# A minibinder against a Hymenobacter crusticola plug domain protein

The surface covered by this binder was a patch of β-strands and adjoining loops, with hydrophobic, polar and charged side chains all on display. It belonged to a TonB-dependent receptor plug domain-containing protein from Hymenobacter crusticola, and the sequence used may be just one domain of it.

Target sequence: MAAAETEGSASLLRVTTVRGRILDEEGKPLIGATVLQKGSFYGVSTDAKGEYSLRVPANQPVTLQYGYGGYTDEEVHVKGGTTANMTLVPRQKEAKVKKHRWFIF

The 77-residue binder had an N-terminal loop, a short strand and two helices.

Starting sequence: DEEEEEVINFGSPEELRVMMREMMRSFMRFQRDFQEYLRNGGRSGSPEERERYIRGYENHMDYFRRRMEYLMRQMQQ

Backbone model:
Amino acid sequence: MAAAETEGSASLLRVTTVRGRILDEEGKPLIGATVLQKGSFYGVSTDAKGEYSLRVPANQPVTLQYGYGGYTDEEVHVKGGTTANMTLVPRQKEAKVKKHRWFIF
Amino acid sequence: DEEEEEVINFGSPEELRVMMREMMRSFMRFQRDFQEYLRNGGRSGSPEERERYIRGYENHMDYFRRRMEYLMRQMQQ
Repeated sequence: MAAAETEGSASLLRVTTVRGRILDEEGKPLIGATVLQKGSFYGVSTDAKGEYSLRVPANQPVTLQYGYGGYTDEEVHVKGGTTANMTLVPRQKEAKVKKHRWFIF
Repeated sequence: DEEEEEVINFGSPEELRVMMREMMRSFMRFQRDFQEYLRNGGRSGSPEERERYIRGYENHMDYFRRRMEYLMRQMQQ
């Protein structure tokens, strides 16, 4: 009976926290960088120390996507509550326009 | 206590509402932090630190804009 549908249409998952810092190549914090869970629109931005805290499903691997305007996007795979630090690098100036990584349907 | 037992209904209209709420919270928080930085003159006061805050603000606004555009497209389908 899918009327209660706690498994088919809705995924009620335990969550845990992934946290870390996002830095540039000089080790300076990237303020306002974004961290998104791939396949989800749930995300956060880093604070003034480049630190973030994102809730993710527990006990299953997830892919985090890291973005910062003018910098190359990055992905990392994590599982469970862990620390995921990231260093982003500047994109070649105007060398390429990333069309749409997570905005594409 | 850090109640890490939060349940999120992924892949549903509830996820969209959660996303919108988190976007608005992030936007309001960043606005408040940025205004506080300006009001305090920046702890270091260095031009470099000010530049980092301004860049961070611009990046956050771009992030906010991109997610709003996505949500608008979801509603247009």

Nothing was measured experimentally: all structures and binding effects here are computational predictions. Each trial changed the best design so far, called the parent, and was compared with it. The starting design had no reliably modelled position on the target.

## The binder's N-terminal segment and second helix

Trial 1 made N9E in the binder's strand, and the predicted outcome was no real change in binding. Neither the amide nor the carboxylate gave a dependable model of the complex, so there were no contacts to compare. The starting design remained the parent.

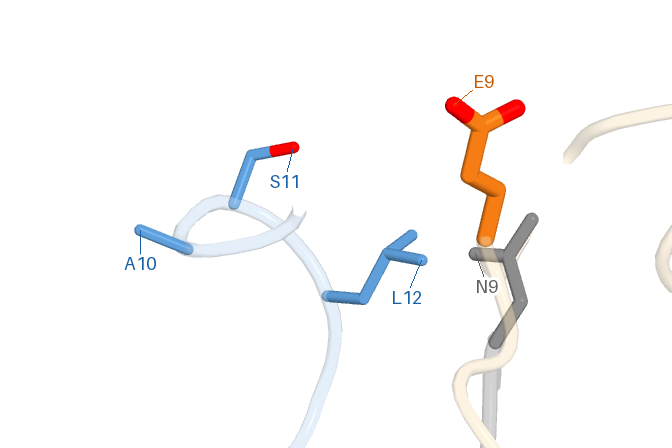
N9E near target A10, S11 and L12, with the old side chain gray, the new one orange and the target's residues blue, as in all the close-ups. Dashes in these pictures mark polar contacts in a single prediction; the description keeps to bonds found in a majority of the models.

Given Y70M in trial 2, the binder was expected to bind no differently. Trading an aromatic ring in the second helix for a flexible thioether left its placement just as uncertain, and the tyrosine stayed.

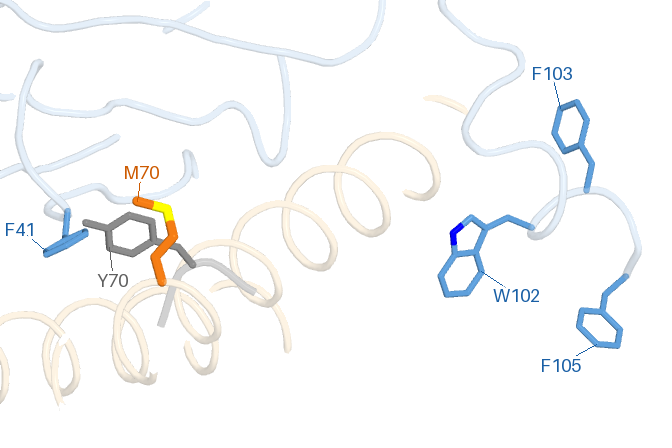
Y70M with target F41, W102, F103 and F105.

In trial 3, the model estimated that E4K did not change binding. This reversed a charge in the acidic N-terminal loop, but the binder still found no settled position, and the change was dropped.

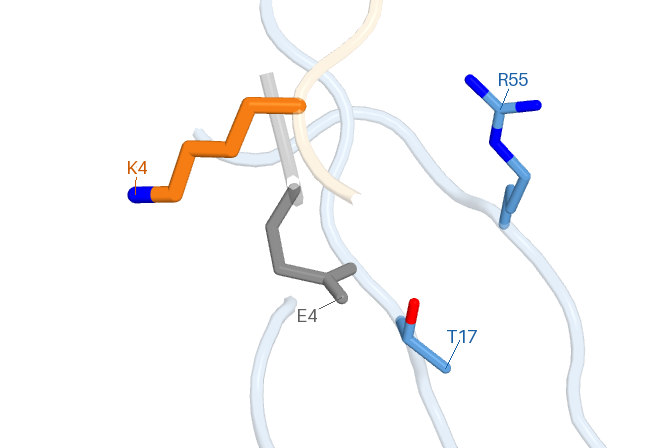
E4K with target T17 and R55.

## The target surface around S45 and V15

Trial 4 combined D1S at the N-terminus with Y63F in the second helix, and this variant was predicted to be a better binder than the parent. The complex could now be modelled with confidence. Binder S1 made no consistent contact, whereas binder F63 lay against target T34, L36 and G43. A largely nonpolar patch might well prefer a ring with no hydroxyl to bury, although neither change was tried alone. Both were carried forward.

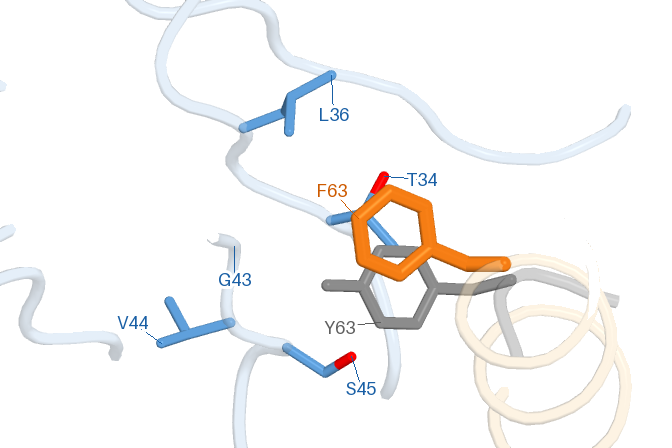
Y63F with target T34, L36, G43, V44 and S45.

Trial 5 paired F10P in the strand with H60Y in the second helix, and the computed outcome was a loss of binding. In the parent, binder F10 had no steady partner, but binder H60 rested against target S45 and hydrogen-bonded to it. The variant could no longer be placed reliably. Proline removes a backbone NH that a strand can use for pairing, and tyrosine is longer than histidine, so either could have been responsible. Neither was kept.

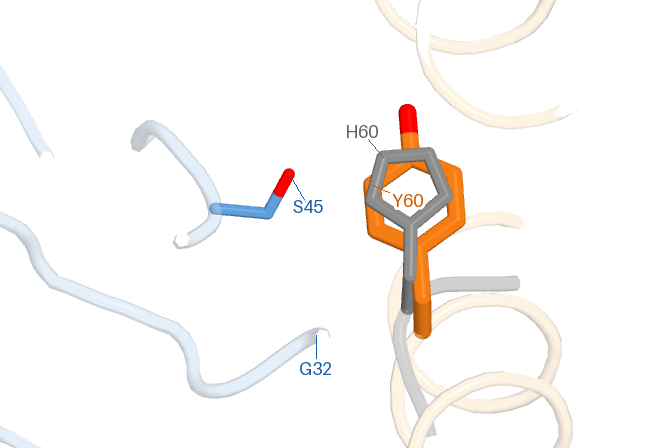
H60Y with target G32 and S45.

With E6L in trial 6, the binder was predicted to hold the target about as well as before. The loop glutamate had made no lasting contact in this parent, and the leucine reached target V15. Elsewhere, binder M20 lost touch with target F41, and binder R67 with target L36. The new hydrophobic contact brought no net benefit, and E6 was retained.

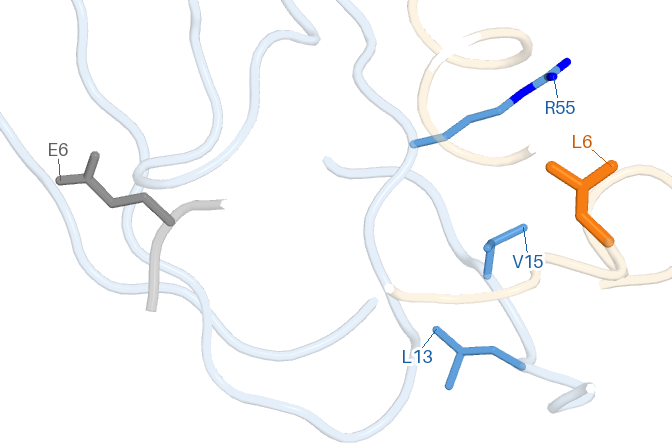
E6L with target L13, V15 and R55, the old binder laid onto the new pose.

Trial 7 took H60Y alone, and the model estimated that it diminished binding. Once again, a complex with histidine bonded to target S45 gave way to one with no trustworthy placement. The tyrosine was therefore enough to do this without F10P, probably because its longer ring could not fit the same space and offer the same hydrogen bond. H60 stayed.

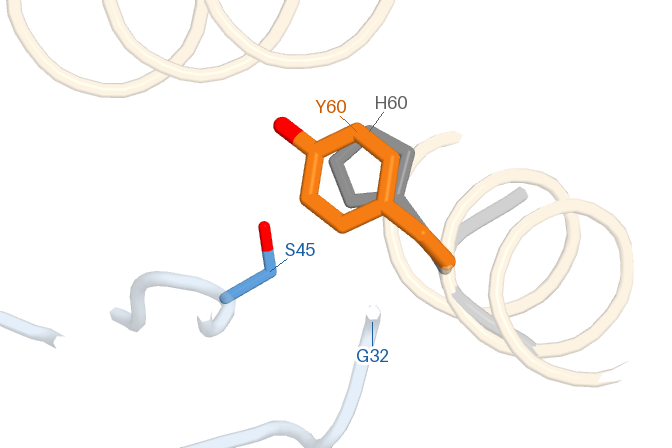
H60Y on its own, with target G32 and S45.

## The helices and the target surface from I31 to A48

The E14L variant of trial 8 was, by prediction, as good a binder as the parent. This glutamate in the first helix had only grazed target S9, and the leucine found no regular partner. The contact between binder M20 and target F41 also lapsed. The position seemed too peripheral to reward a hydrophobic side chain, and the parent stood.

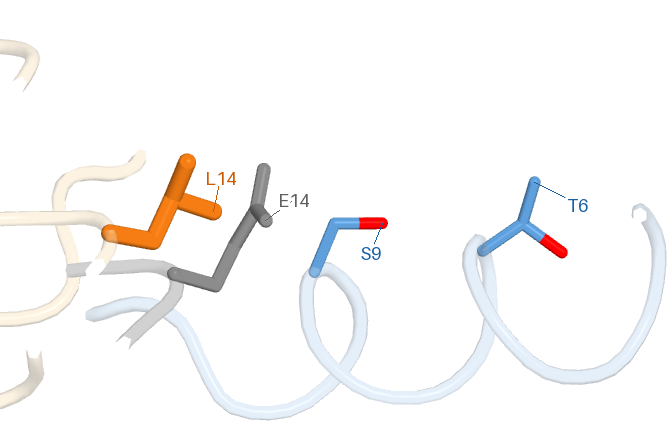
E14L with target T6 and S9.

Trial 9 made Y53W in the second helix, and the predicted outcome was a large gain in binding. The tryptophan sat against target I31 and A48, just as the tyrosine had, and binder S26 gained a hydrogen bond to the backbone of target S45. The broader indole plausibly covered those aliphatic side chains more fully and helped seat the neighbouring helix. This variant became the parent.

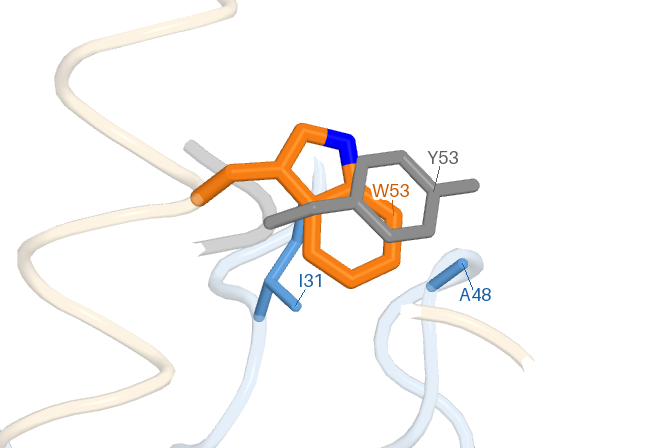
Y53W with target I31 and A48.

Given S26H in trial 10, the binder was expected to bind no differently. The histidine, in the first helix, kept the serine's contact with target V44 but gave up the hydrogen bond to the target S45 backbone. Either the larger side chain compensated, or that bond was not the main source of the previous gain. S26 was retained.

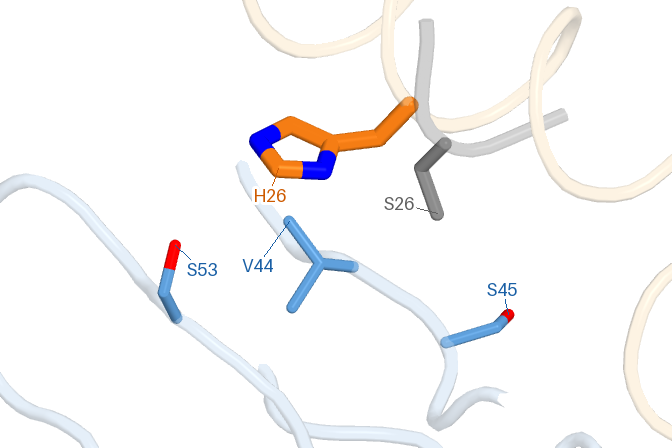
S26H with target V44, S45 and S53.

In trial 11, the model estimated that M23Y sharply diminished binding. The methionine, also in the first helix, had nestled against target F41 and Y42, while the tyrosine touched target G43 instead. A flexible chain can mould itself to aromatic rings in a way that a rigid phenol apparently could not here. The change was discarded.

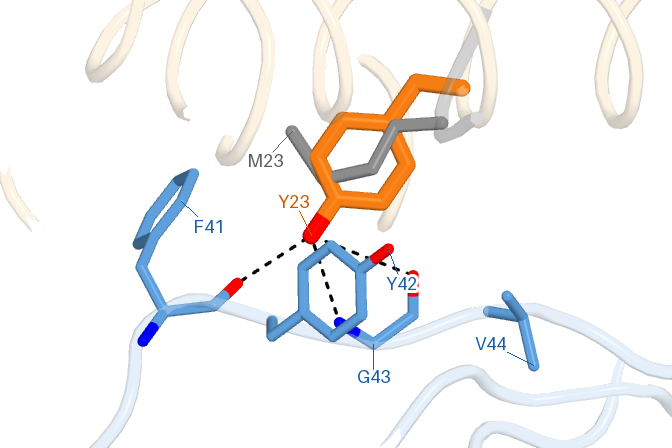
M23Y with target F41, Y42, G43 and V44.

The G56I variant of trial 12 was predicted to be a far worse binder than the parent. The glycine, in the second helix, had just skimmed target I31, G32 and Y68, and with isoleucine the complex lost its defined arrangement. Such light contact can look like a cavity waiting to be filled, but more likely the helix passed too close to the target to admit a branched side chain. The glycine stayed.

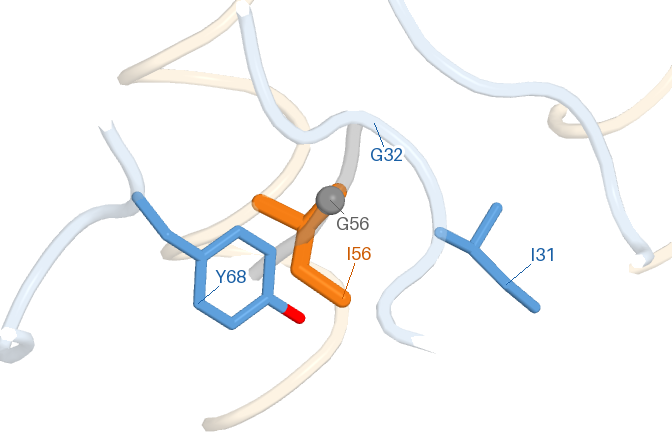
G56I with target I31, G32 and Y68.

Trial 13 made E51S in the same helix, and the computed outcome was no real change in binding. Neither side chain engaged the target consistently, which would explain why losing the charge mattered so little. The parent was unchanged.

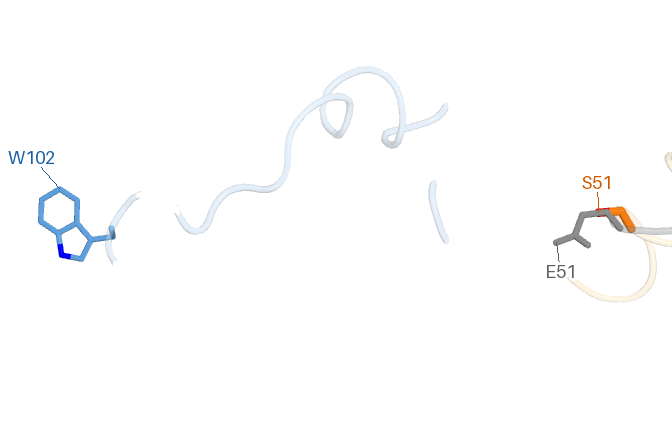
E51S with target W102.

## The target's V15 and R55, and the loop around P29

With E6F in trial 14, the binder was predicted to bind about as well as the parent. In this parent, which carried W53, binder E6 shared a backbone hydrogen bond with target V15, lay against it, and formed a salt bridge with target R55. The phenylalanine only brushed target L13, and the binder shifted. Binder V7 left target L12, while binder I8 lost both its backbone bond to target L13 and its contact with target V15. These losses do not explain the even result, though they suggest that this segment's exact arrangement was not critical. E6 was kept.

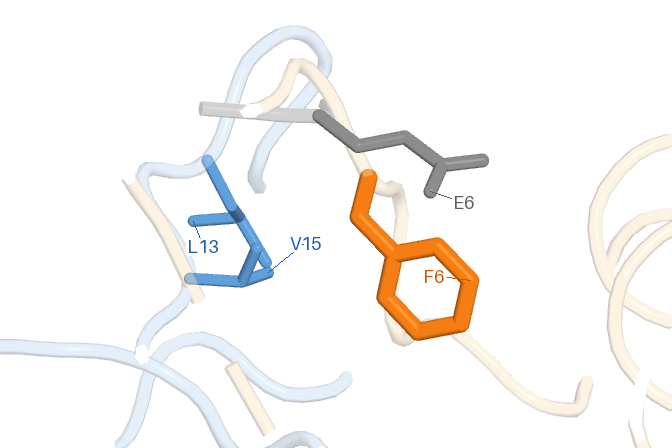
E6F with target L13 and V15, the old binder laid onto the new pose.

Trial 15 combined L38W in the first helix with G56F in the second, and the model estimated that binding fell steeply. Binder L38 had no steady target contact, binder G56 approached target I31, G32 and Y68, and the variant could not be positioned with confidence. Crowding at position 56 would agree with the isoleucine result, although a contribution from L38W could not be excluded. Both were dropped.

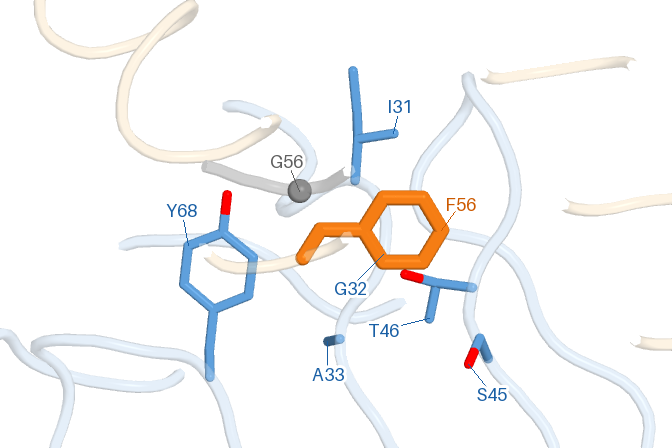
G56F with target I31, G32, A33, S45, T46 and Y68.

The E22R variant of trial 16 was predicted to be a worse binder than the parent. The glutamate, in the first helix, had rested on target Y42 and formed a salt bridge with target R55. The arginine lost the Y42 contact and put its positive charge against that same target arginine, while binder F10 lost its contact with target V15. Turning an attraction into a repulsion was the likely cause, and E22 stayed.

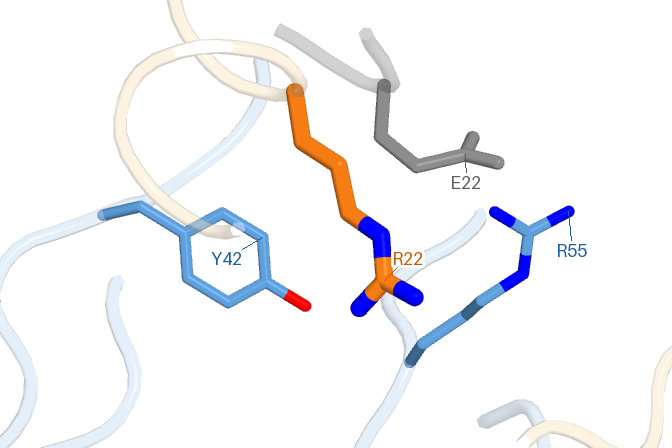
E22R with target Y42 and R55.

Trial 17 paired F10W in the strand with M19T in the first helix, and the predicted outcome was no real change in binding. Binder F10 by now lay against target L13, V15 and P57, and the tryptophan kept these partners and added target V56. The threonine kept the methionine's contact with target Y42 but no longer reached target F41. A gain and a loss may have cancelled, or both changes may have been neutral. Neither was carried forward.

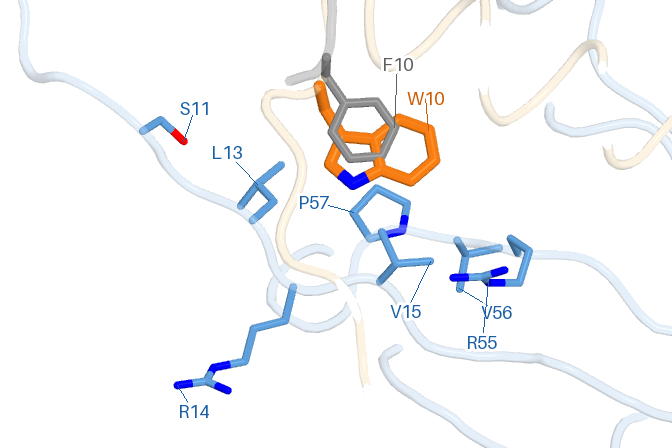
F10W with target S11, L13, R14, V15, R55, V56 and P57.

Given R52Q and R67K together in trial 18, both in the second helix, the binder was expected to bind far worse. Binder R52 had lightly touched target K28, P29, I31 and Y68, whereas the glutamine hydrogen-bonded to the backbone of target P29. Binder R67 had leaned on target F41 and bonded to its backbone, and the lysine lost that bond while touching target L36 and F41. The guanidinium groups may have mattered, but these modest exchanges do not explain so large a drop or show which change caused it. Both arginines were retained.

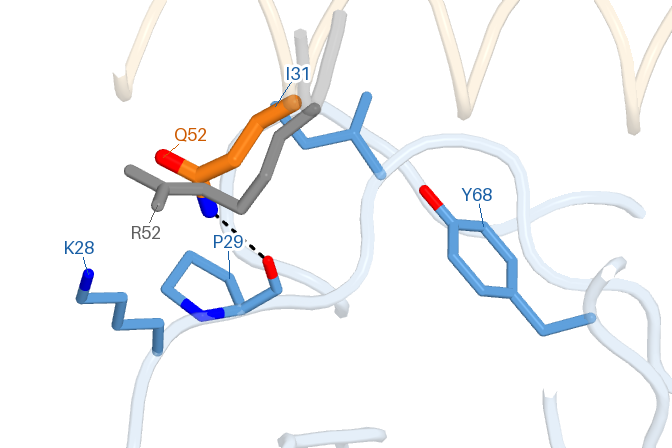
R52Q with target K28, P29, I31 and Y68.

In trial 19, the model estimated that V18W, in the first helix, boosted binding. The valine had made no consistent contact, but the tryptophan reached target V15, Y42 and R55. An indole suits such a mixed site, since it can cover aliphatic and aromatic groups and lie against an arginine. Binder E3 also came to touch target R55, and binder V7 met target R14. Binder R25 moved near the like charge of target R55, evidently without cancelling the benefit. The change was kept.

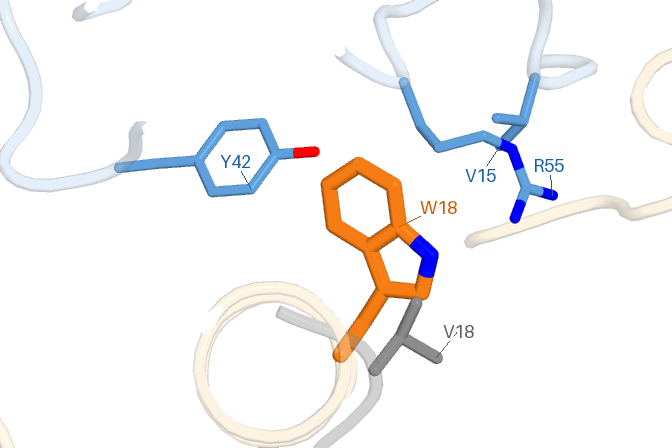
V18W with target V15, Y42 and R55.

## The whole interface

The best design overall was that of trial 19, carrying D1S, V18W, Y53W and Y63F. It was predicted to bind far better than the starting design, with a confidently modelled interface.

Final sequence: SEEEEEVINFGSPEELRWMMREMMRSFMRFQRDFQEYLRNGGRSGSPEERERWIRGYENHMDFFRRRMEYLMRQMQQ

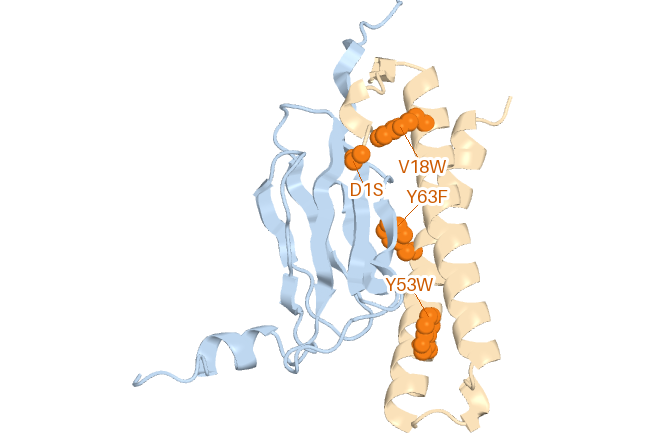
The whole final complex, with the target pale blue, the binder pale orange and the side chains that differ from the start as orange spheres.

For this target, the predictions favored aromatic side chains at particular places on the binder's helices: tryptophan at 53 over target I31 and A48, and tryptophan at 18 against target V15, Y42 and R55. Phenylalanine at 63, over target T34, L36 and G43, fitted this picture, though it arrived together with D1S.

Around these, the predictions favored keeping a flexible methionine at binder position 23 beside target Y42, histidine at 60 bonded to target S45, an acid at 22 facing target R55, and glycine at 56, where the helix ran close to the target. The binder's arginines at 52 and 67 were best left alone, since replacing them together was costly. Its N-terminal segment paired backbone to backbone with target S11, L13 and V15, but tolerated several side-chain changes without improving.

The changes to avoid, by these predictions, were tyrosine at binder position 23 or 60, bulk at 56, and a positive charge at 22. Larger side chains seemed to pay only where the target offered both room and a matching surface.